An aspartate on a loop, close to a phenylalanine on a strand, marks the site on the target, a multiubiquitin domain-containing protein from Actinomycetes. The binder is a 118-residue nanobody. Every structure and binding effect described here is computed, not measured.

Target sequence: MTATASTVKGKPNTVINIHINDEHYKVTRGAMTGAELAQLAGVPVGNQLFLEVPGAGDDRPIAPAETVELKSGMRFYDVPVGNLG

Starting nanobody: QVQLQESGGGLVQAGGSLRLSCAASGTLFSDNAMGWYRQAPGKEREFVATILKGGYALYADSVKGRFTISRDNAKNTVYLQMNSLKPEDTAVYYCAVIEIGGPTEIYWGQGTQVTVSS

Predicted structure:
Amino acid sequence: MTATASTVKGKPNTVINIHINDEHYKVTRGAMTGAELAQLAGVPVGNQLFLEVPGAGDDRPIAPAETVELKSGMRFYDVPVGNLG
Amino acid sequence: QVQLQESGGGLVQAGGSLRLSCAASGTLFSDNAMGWYRQAPGKEREFVATILKGGYALYADSVKGRFTISRDNAKNTVYLQMNSLKPEDTAVYYCAVIEIGGPTEIYWGQGTQVTVSS
């Protein structure tokens, strides 16, 4: 009996264009966790990551373990929330 | 340049309340977070609370349920309502403005002393 493995949906030939802290990133993955996004941008994992939500409402907080389905045009930023030296 | 003016610190009995204010003036980034950090003697400056322009607030575990952060975007002013104060809340409280949408920069106020006596 072969166990069914989870697969990442879509092996894209498609480039997804996102911004983190106003820096542009080209990725070919369809999803990344908050921790992976922080690592991609070289920011502390302990900082709170946000996905910008257009309009007057609050931006979406992204937990380190939370998987984000990526789409081109998404913009992320981090906010320091730890002790500072 | 951003200039930060804190007010509202002082001496208070344990169980009491204080409200801190911090007005930001000068050149401000269109998108920012405002917040409070604190530093007790001999300790690192620690995160207390931060609030985004839309009102989303983040708190250190040690203050959740006792402190409430709010902001008035028209006045570029952040507030910290501190209830149920404990002696361990004694520190210099620093206002902070955190730039969003560029390199992360934190601008600090001069600090205001909060002393909680038992």
């Amino acid at each position: 009996m072969t166990a069914t493995a989870s697969t990442v949906k879509g092996k894209p030939n498609t480039v997804i264009n996102i911004h983190i802290n106003d820096e542009h990133y080209k990725v070919t993955r369809g999803a990344m966790t908050g921790a992976e996004l922080a690592q991609l941008a070289g920011v502390p994992v302990g900082n709170q990551l946000f996905l910008e939500v257009p309009g007057a409402g609050d931006d979406r907080p992204i937990a380190p373990a939370e998987t984000v389905e990526l789409k081109s045009g998404m913009r992320f930023y981090d906010v320091p929330v730890g002790n500072l030296g | 340049q951003v200039q930060l003016q804190e007010s509202g610190g002082g001496l208070v009995q344990a169980g009491g309340s204080l409200r801190l204010s911090c007005a930001a003036s000068g050149t401000l980034f269109s998108d920012n977070a405002m917040g409070w950090y604190r530093q007790a003697p001999g300790k690192e400056r620690e995160f207390v609370a931060t609030i985004l322009k839309g009102g989303y607030a983040l708190y250190a575990d040690s203050v959740k349920g006792r402190f409430t952060i709010s902001r008035d975007n028209a006045k570029n002013t952040v507030y910290l309502q501190m209830n149920s104060l404990k002696p361990e809340d004694t520190a210099v409280y620093y206002c902070a403005v955190i730039e969003i949408g560029g390199p992360t920069e934190i601008y600090w106020g001069q600090g205001t002393q909060v002393t909680v006596s038992s």

Numbering is sequential along each chain and follows no antibody scheme. Initially, CDR2 meets that aspartate and phenylalanine, target D58 and F50, while CDR3 lies against target Y77 and P80, and the framework receives the target's tail from P80 to L84. Mutations are always in the binder, and each step starts from the working design, the best so far.

Step 1 makes L52E and G54A, where L52 rests on target F50 and G54 grazes target D58. As modeled, the pair appears to impair binding severely. No reliable pose emerges; a carboxylate plausibly fits poorly between an aromatic ring and an acidic loop.

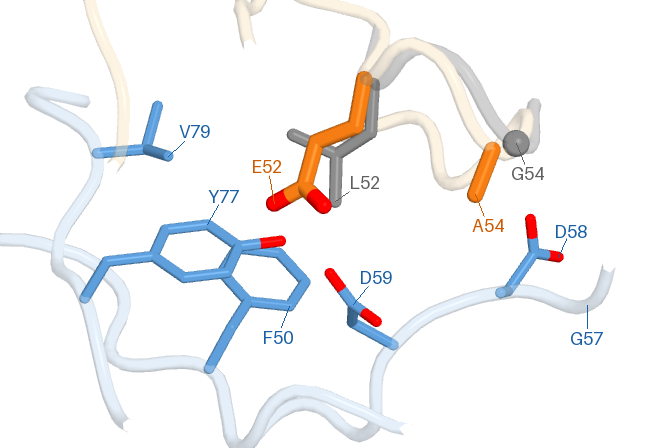
L52E and G54A overlaid on the earlier pose near target F50 and D58, with old side chains gray, new ones orange and target residues blue. Only one of the repeated predictions is pictured each time, with dashes for its possible hydrogen bonds; the description keeps to bonds found in a majority of the models.

Step 2 combines I100M and G102T. I100 lies against target Y77, and G102 brushes target N21 and D22. The computed reading is a probable loss in affinity. The complex is uncertain, but CDR3 may need the isoleucine's shape or the glycine's flexibility.

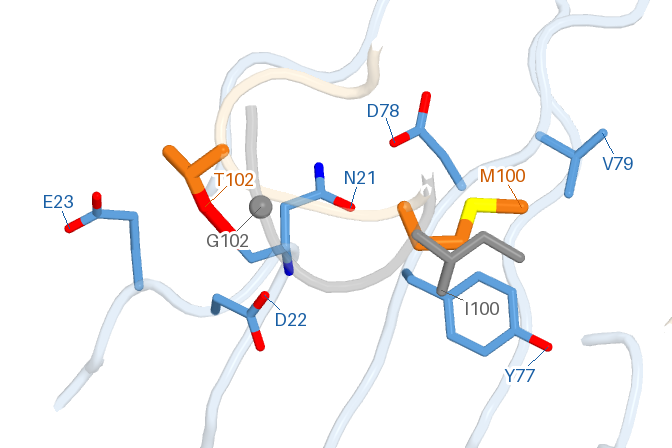
I100M and G102T near target N21, D22 and Y77.

Step 3 introduces Y56N, L58F and I106V. Y56 covers target F50, D58 and P61, L58 meets target Q48 and F50, and I106 touches target P80. Following these mutations, the nanobody is expected to bind less tightly. Its placement is unresolved, though shrinking positions 56 and 106 could cost nonpolar packing.

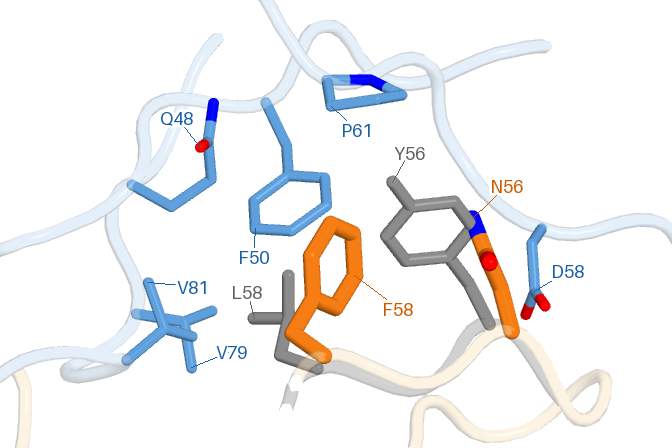
Y56N and L58F near target Q48, F50 and P61.

Step 4 makes G55T and Y56F. Both original residues form backbone hydrogen bonds to target D58, and Y56 also covers target F50 and P61. Predicted binding moves essentially nowhere, and neither mutation is kept. These contacts persist, and binder G54 adds a backbone bond to target D58, suggesting that the tyrosine hydroxyl is dispensable.

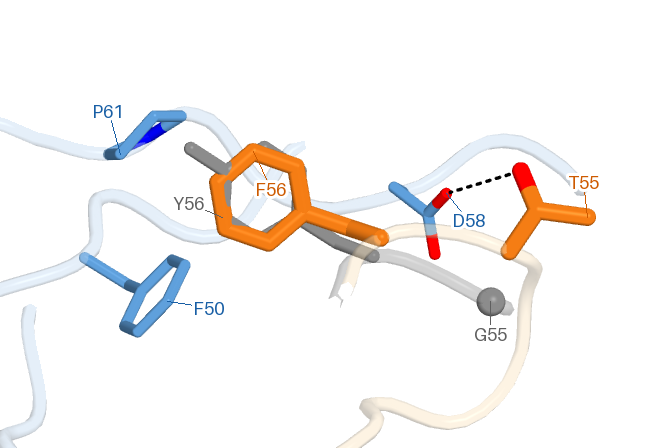
G55T and Y56F beside target F50, D58 and P61.

Step 5 pairs G102T, at the edge of target N21 and D22, with I106M, where isoleucine contacts target P80. The computed verdict is an impaired binder. No dependable structure results. G102T is shared with step 2, which casts suspicion on it without isolating it.

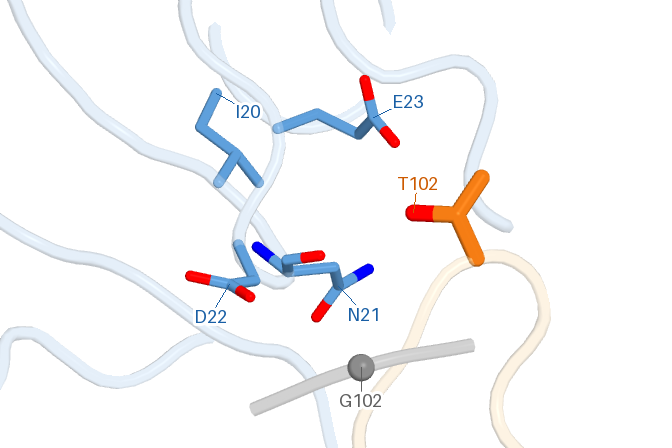
G102T overlaid on the earlier pose near target N21 and D22.

Step 6 makes A33P and P103R, at positions without steady target contact. In the model, they appear to enhance binding, and both join the working design. P33 now sits against target Y77, R103 skims target D22, and binder F47 gains a backbone hydrogen bond with target G82. Proline may supply a compact surface for the aromatic ring, while arginine may suit the acidic surroundings.

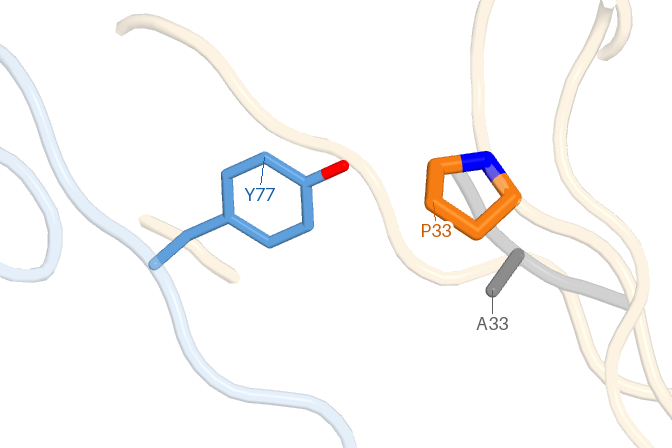
A33P beside target Y77.

Step 7 introduces P33R, T50N and K53R. P33 touches target Y77, T50 touches target V79, and K53 hydrogen-bonds to target G55 and D58. The prediction reads as a large loss in affinity. No pose is well defined; polar replacements at 33 and 50 may be mismatched to this hydrophobic patch.

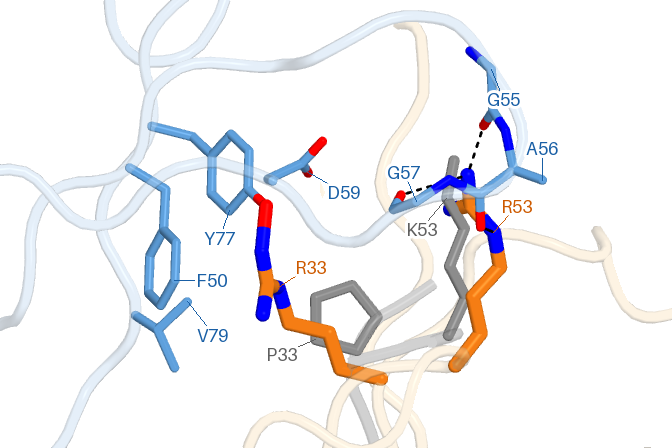
P33R and K53R near target G55, D59, Y77 and V79.

Step 8 makes L52Q and K53Y. L52 spans target F50, D58 and D59, and K53 engages target G55, A56 and D58. After this change, the binder is predicted to hold far less tightly. Its position is uncertain, but losing the leucine's nonpolar surface or the lysine's charge could loosen CDR2.

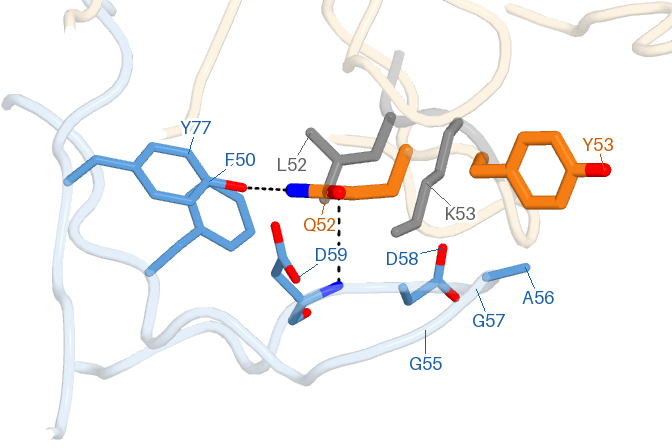
L52Q and K53Y near target F50, D58 and D59.

Step 9 combines L52Y with G54K, replacing the leucine on target F50 and a glycine whose backbone bonds to target D58. Together they push modeled binding sharply downward. No credible arrangement is found, perhaps because larger side chains crowd this closely fitted turn.

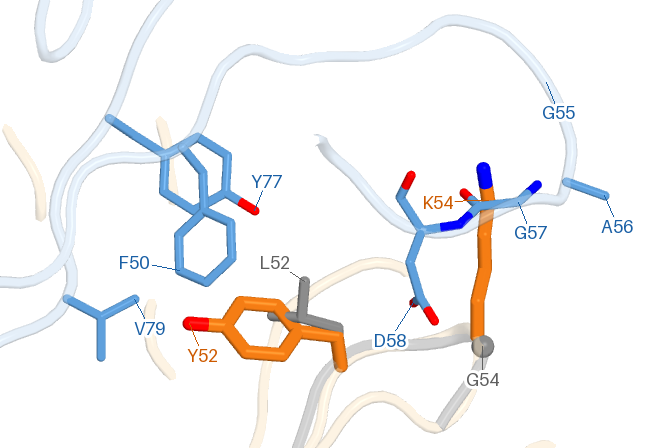
L52Y and G54K overlaid on the earlier pose near target F50 and D58.

Step 10 makes G54S and L58F. G54 bonds to target D58, and L58 lies on target Q48 and F50. The predicted verdict is a greatly impaired binder, with no settled pose. The turn may require a conformation that favors glycine, although the bulkier phenylalanine could also contribute.

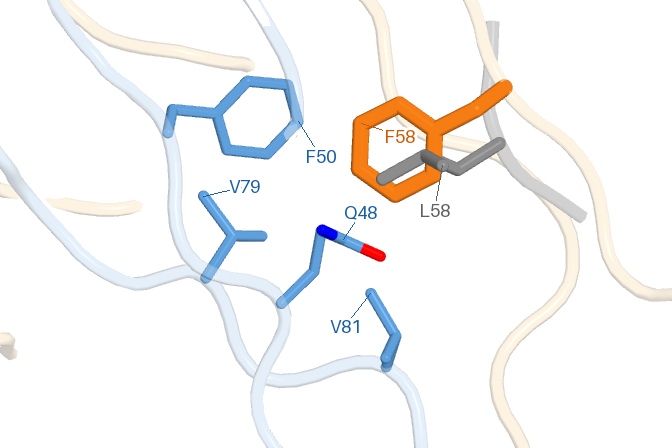
L58F near target Q48, F50, V79 and V81.

Step 11 introduces I98T and G101R. I98 contacts target V79, whereas G101 has no steady partner. When modeled, the pair appears to strengthen binding, and both are carried forward. R101 forms a salt bridge with target E52 and lies against target R75 despite their like charges, while T98 only brushes target D78 and V79. Binder K53 also gains a salt bridge with target D59. The new ion pairs are a likely explanation, though neither mutation is tested alone.

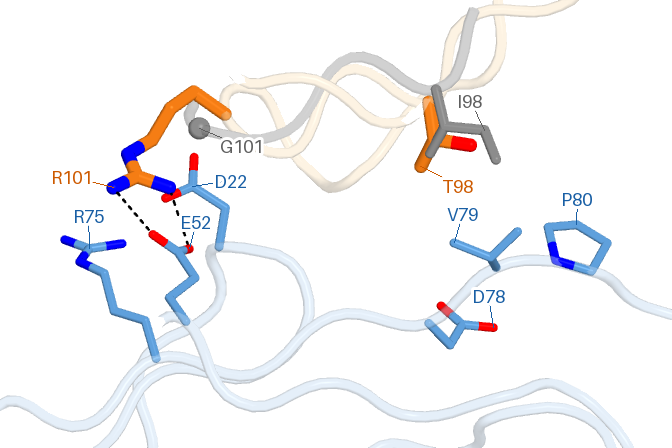
I98T and G101R near target E52, R75 and V79.

Step 12 makes K53L, R101K and R103V, whose original side chains pair with target D59, E52 and E23, respectively. The calculation points to a probable steep loss in affinity. The geometry is unresolved, but removing two positive charges would plausibly weaken attraction to this acidic surface.

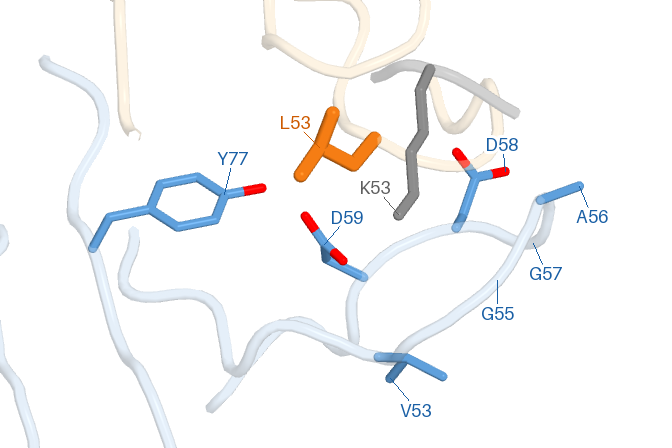
K53L overlaid on the earlier pose near target V53, G55 and D59.

Step 13 pairs T50Y with R101K. T50 touches target V79, and R101 meets target E52 and R75. With these mutations, the nanobody is expected to bind less tightly. Y50 still reaches target V79, but binder P33 no longer does. K101 keeps the salt bridge and stays near the charge of target R75 without packing against it. Crowding by tyrosine or loss of arginine's flat surface could be responsible.

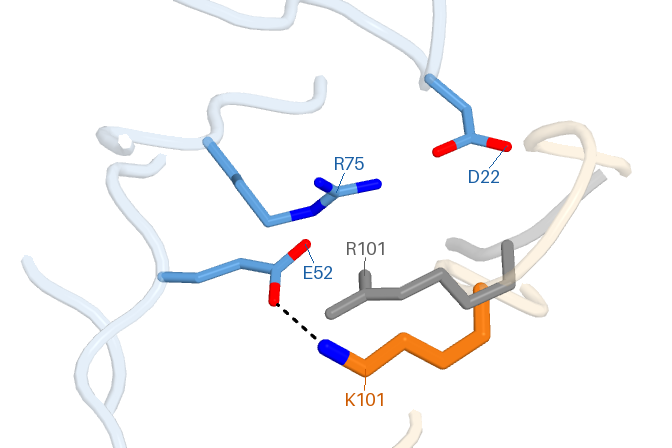
R101K near target D22, E52 and R75.

Step 14 makes K53F and G102S. K53 bonds to the backbone of target V53 and G55 and pairs with target D59, while the G102 backbone bonds to target D22. The combination drives predicted binding far downward and leaves no trustworthy pose. Phenylalanine cannot reproduce the polar interactions of the lysine side chain, which may explain much of the loss.

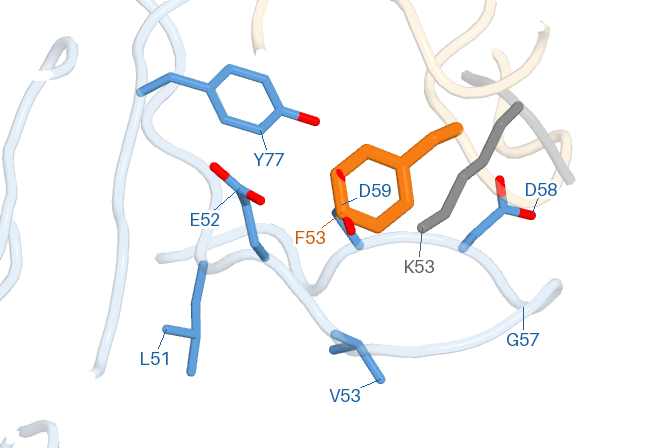
K53F overlaid on the earlier pose near target V53, D58 and D59.

Step 15 introduces D31N, T50L and E99Q. Only T50 has a steady partner, target V79. The computed verdict is an improved binder, and all three enter the working design. L50 reaches both target F50 and V79, while N31 and Q99 still lack steady contacts. Leucine probably fills the hydrophobic patch better, and removing two negative charges may also help against an acidic target.

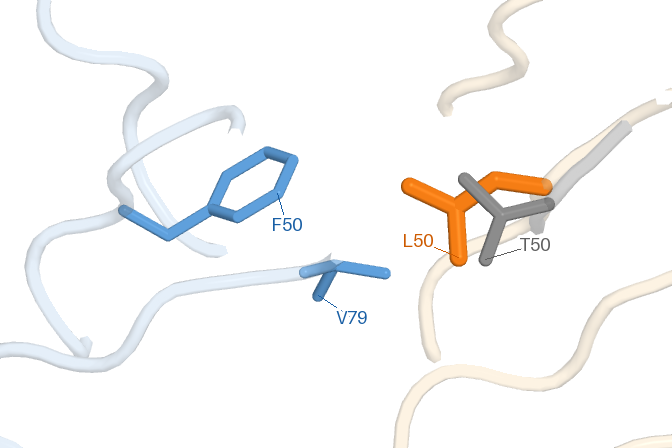
T50L beside target F50 and V79.

Step 16 makes L52K and Y56N. Both original residues lie against target F50 and D58, with L52 also reaching target D59 and Y56 target P61. The modeled variant appears to bind far more weakly. It cannot be placed with confidence, consistent with stripping the nonpolar cover from target F50.

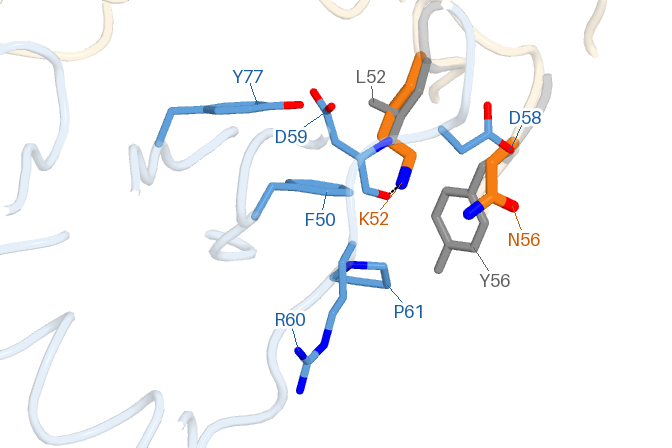
L52K and Y56N near target F50, D58 and P61.

Step 17 combines L52Y, G54H and R101H, at residues whose partners include target F50, D58 and E52, respectively. The computed reading is probably a large drop in affinity. No clear pose remains. Two rings may overfill the CDR2 turn, and the mostly neutral histidine is a poor salt-bridge partner.

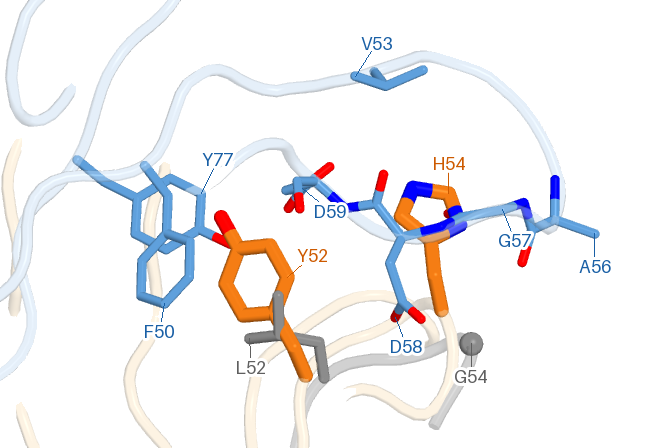
L52Y and G54H overlaid on the earlier pose near target F50 and D58.

Step 18 makes P33A, L50T and T104G. P33 contacts target Y77 and V79, L50 target F50 and V79, and T104 target N21. Following these mutations, the binder is predicted to hold less tightly. A33 only grazes target V79, T50 falls short of target F50, and G104 scarcely meets target N21. Binder G102 also loses its bond to target D22. Thinner packing is the likely cause, in keeping with steps 6 and 15.

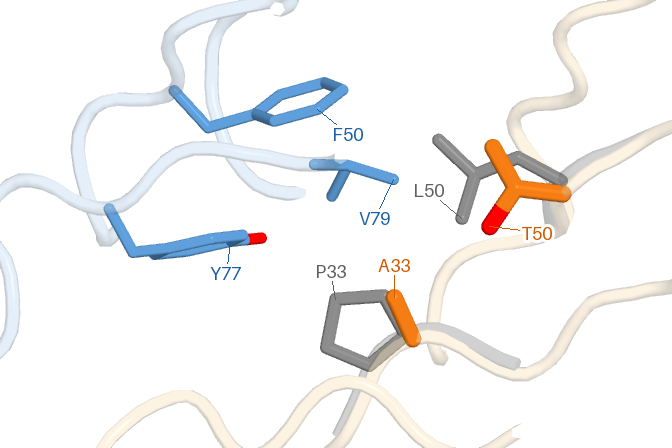
P33A and L50T near target F50, Y77 and V79.

The best design overall comes from step 15 and carries D31N, A33P, T50L, I98T, E99Q, G101R and P103R. It is predicted to bind far better than the starting nanobody, with moderate confidence in the modeled interface.

Final nanobody: QVQLQESGGGLVQAGGSLRLSCAASGTLFSNNPMGWYRQAPGKEREFVALILKGGYALYADSVKGRFTISRDNAKNTVYLQMNSLKPEDTAVYYCAVTQIRGRTEIYWGQGTQVTVSS

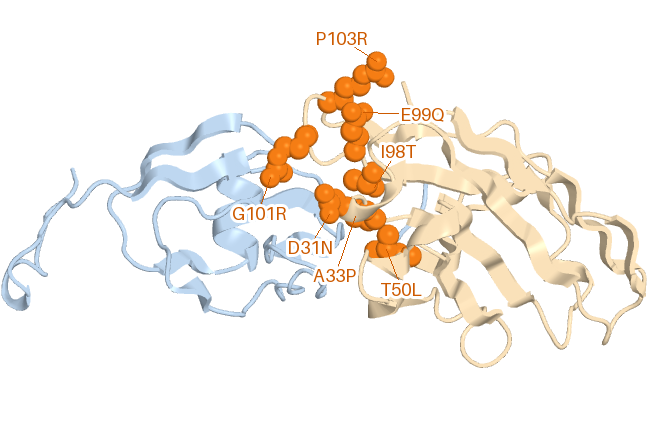
The final complex, with the target pale blue, the binder pale orange and side chains that differ from the start as orange spheres.

Against this target, the predictions favor fitted nonpolar side chains over target F50, Y77 and V79: proline at binder position 33, leucines at 50 and 52, isoleucine at 100, and an aromatic ring at 56, either tyrosine or phenylalanine. Around this patch they favor positive charge, with binder K53 facing target D59 and binder R101 facing target E52. The backbone of binder residues 54 to 56 holds target D58, and framework Y37, R45 and F47, never varied here, hold the target's tail.

The predictions disfavor charged, polar or aromatic replacements for binder L52, replacement of K53, asparagine at 56, phenylalanine at 58, and side chains added to G54 or G102. Because every step changes several residues, these preferences are inferred from combinations. Together they point to a compact hydrophobic center, intact glycines at 54 and 102, and basic residues within reach of the target's carboxylates.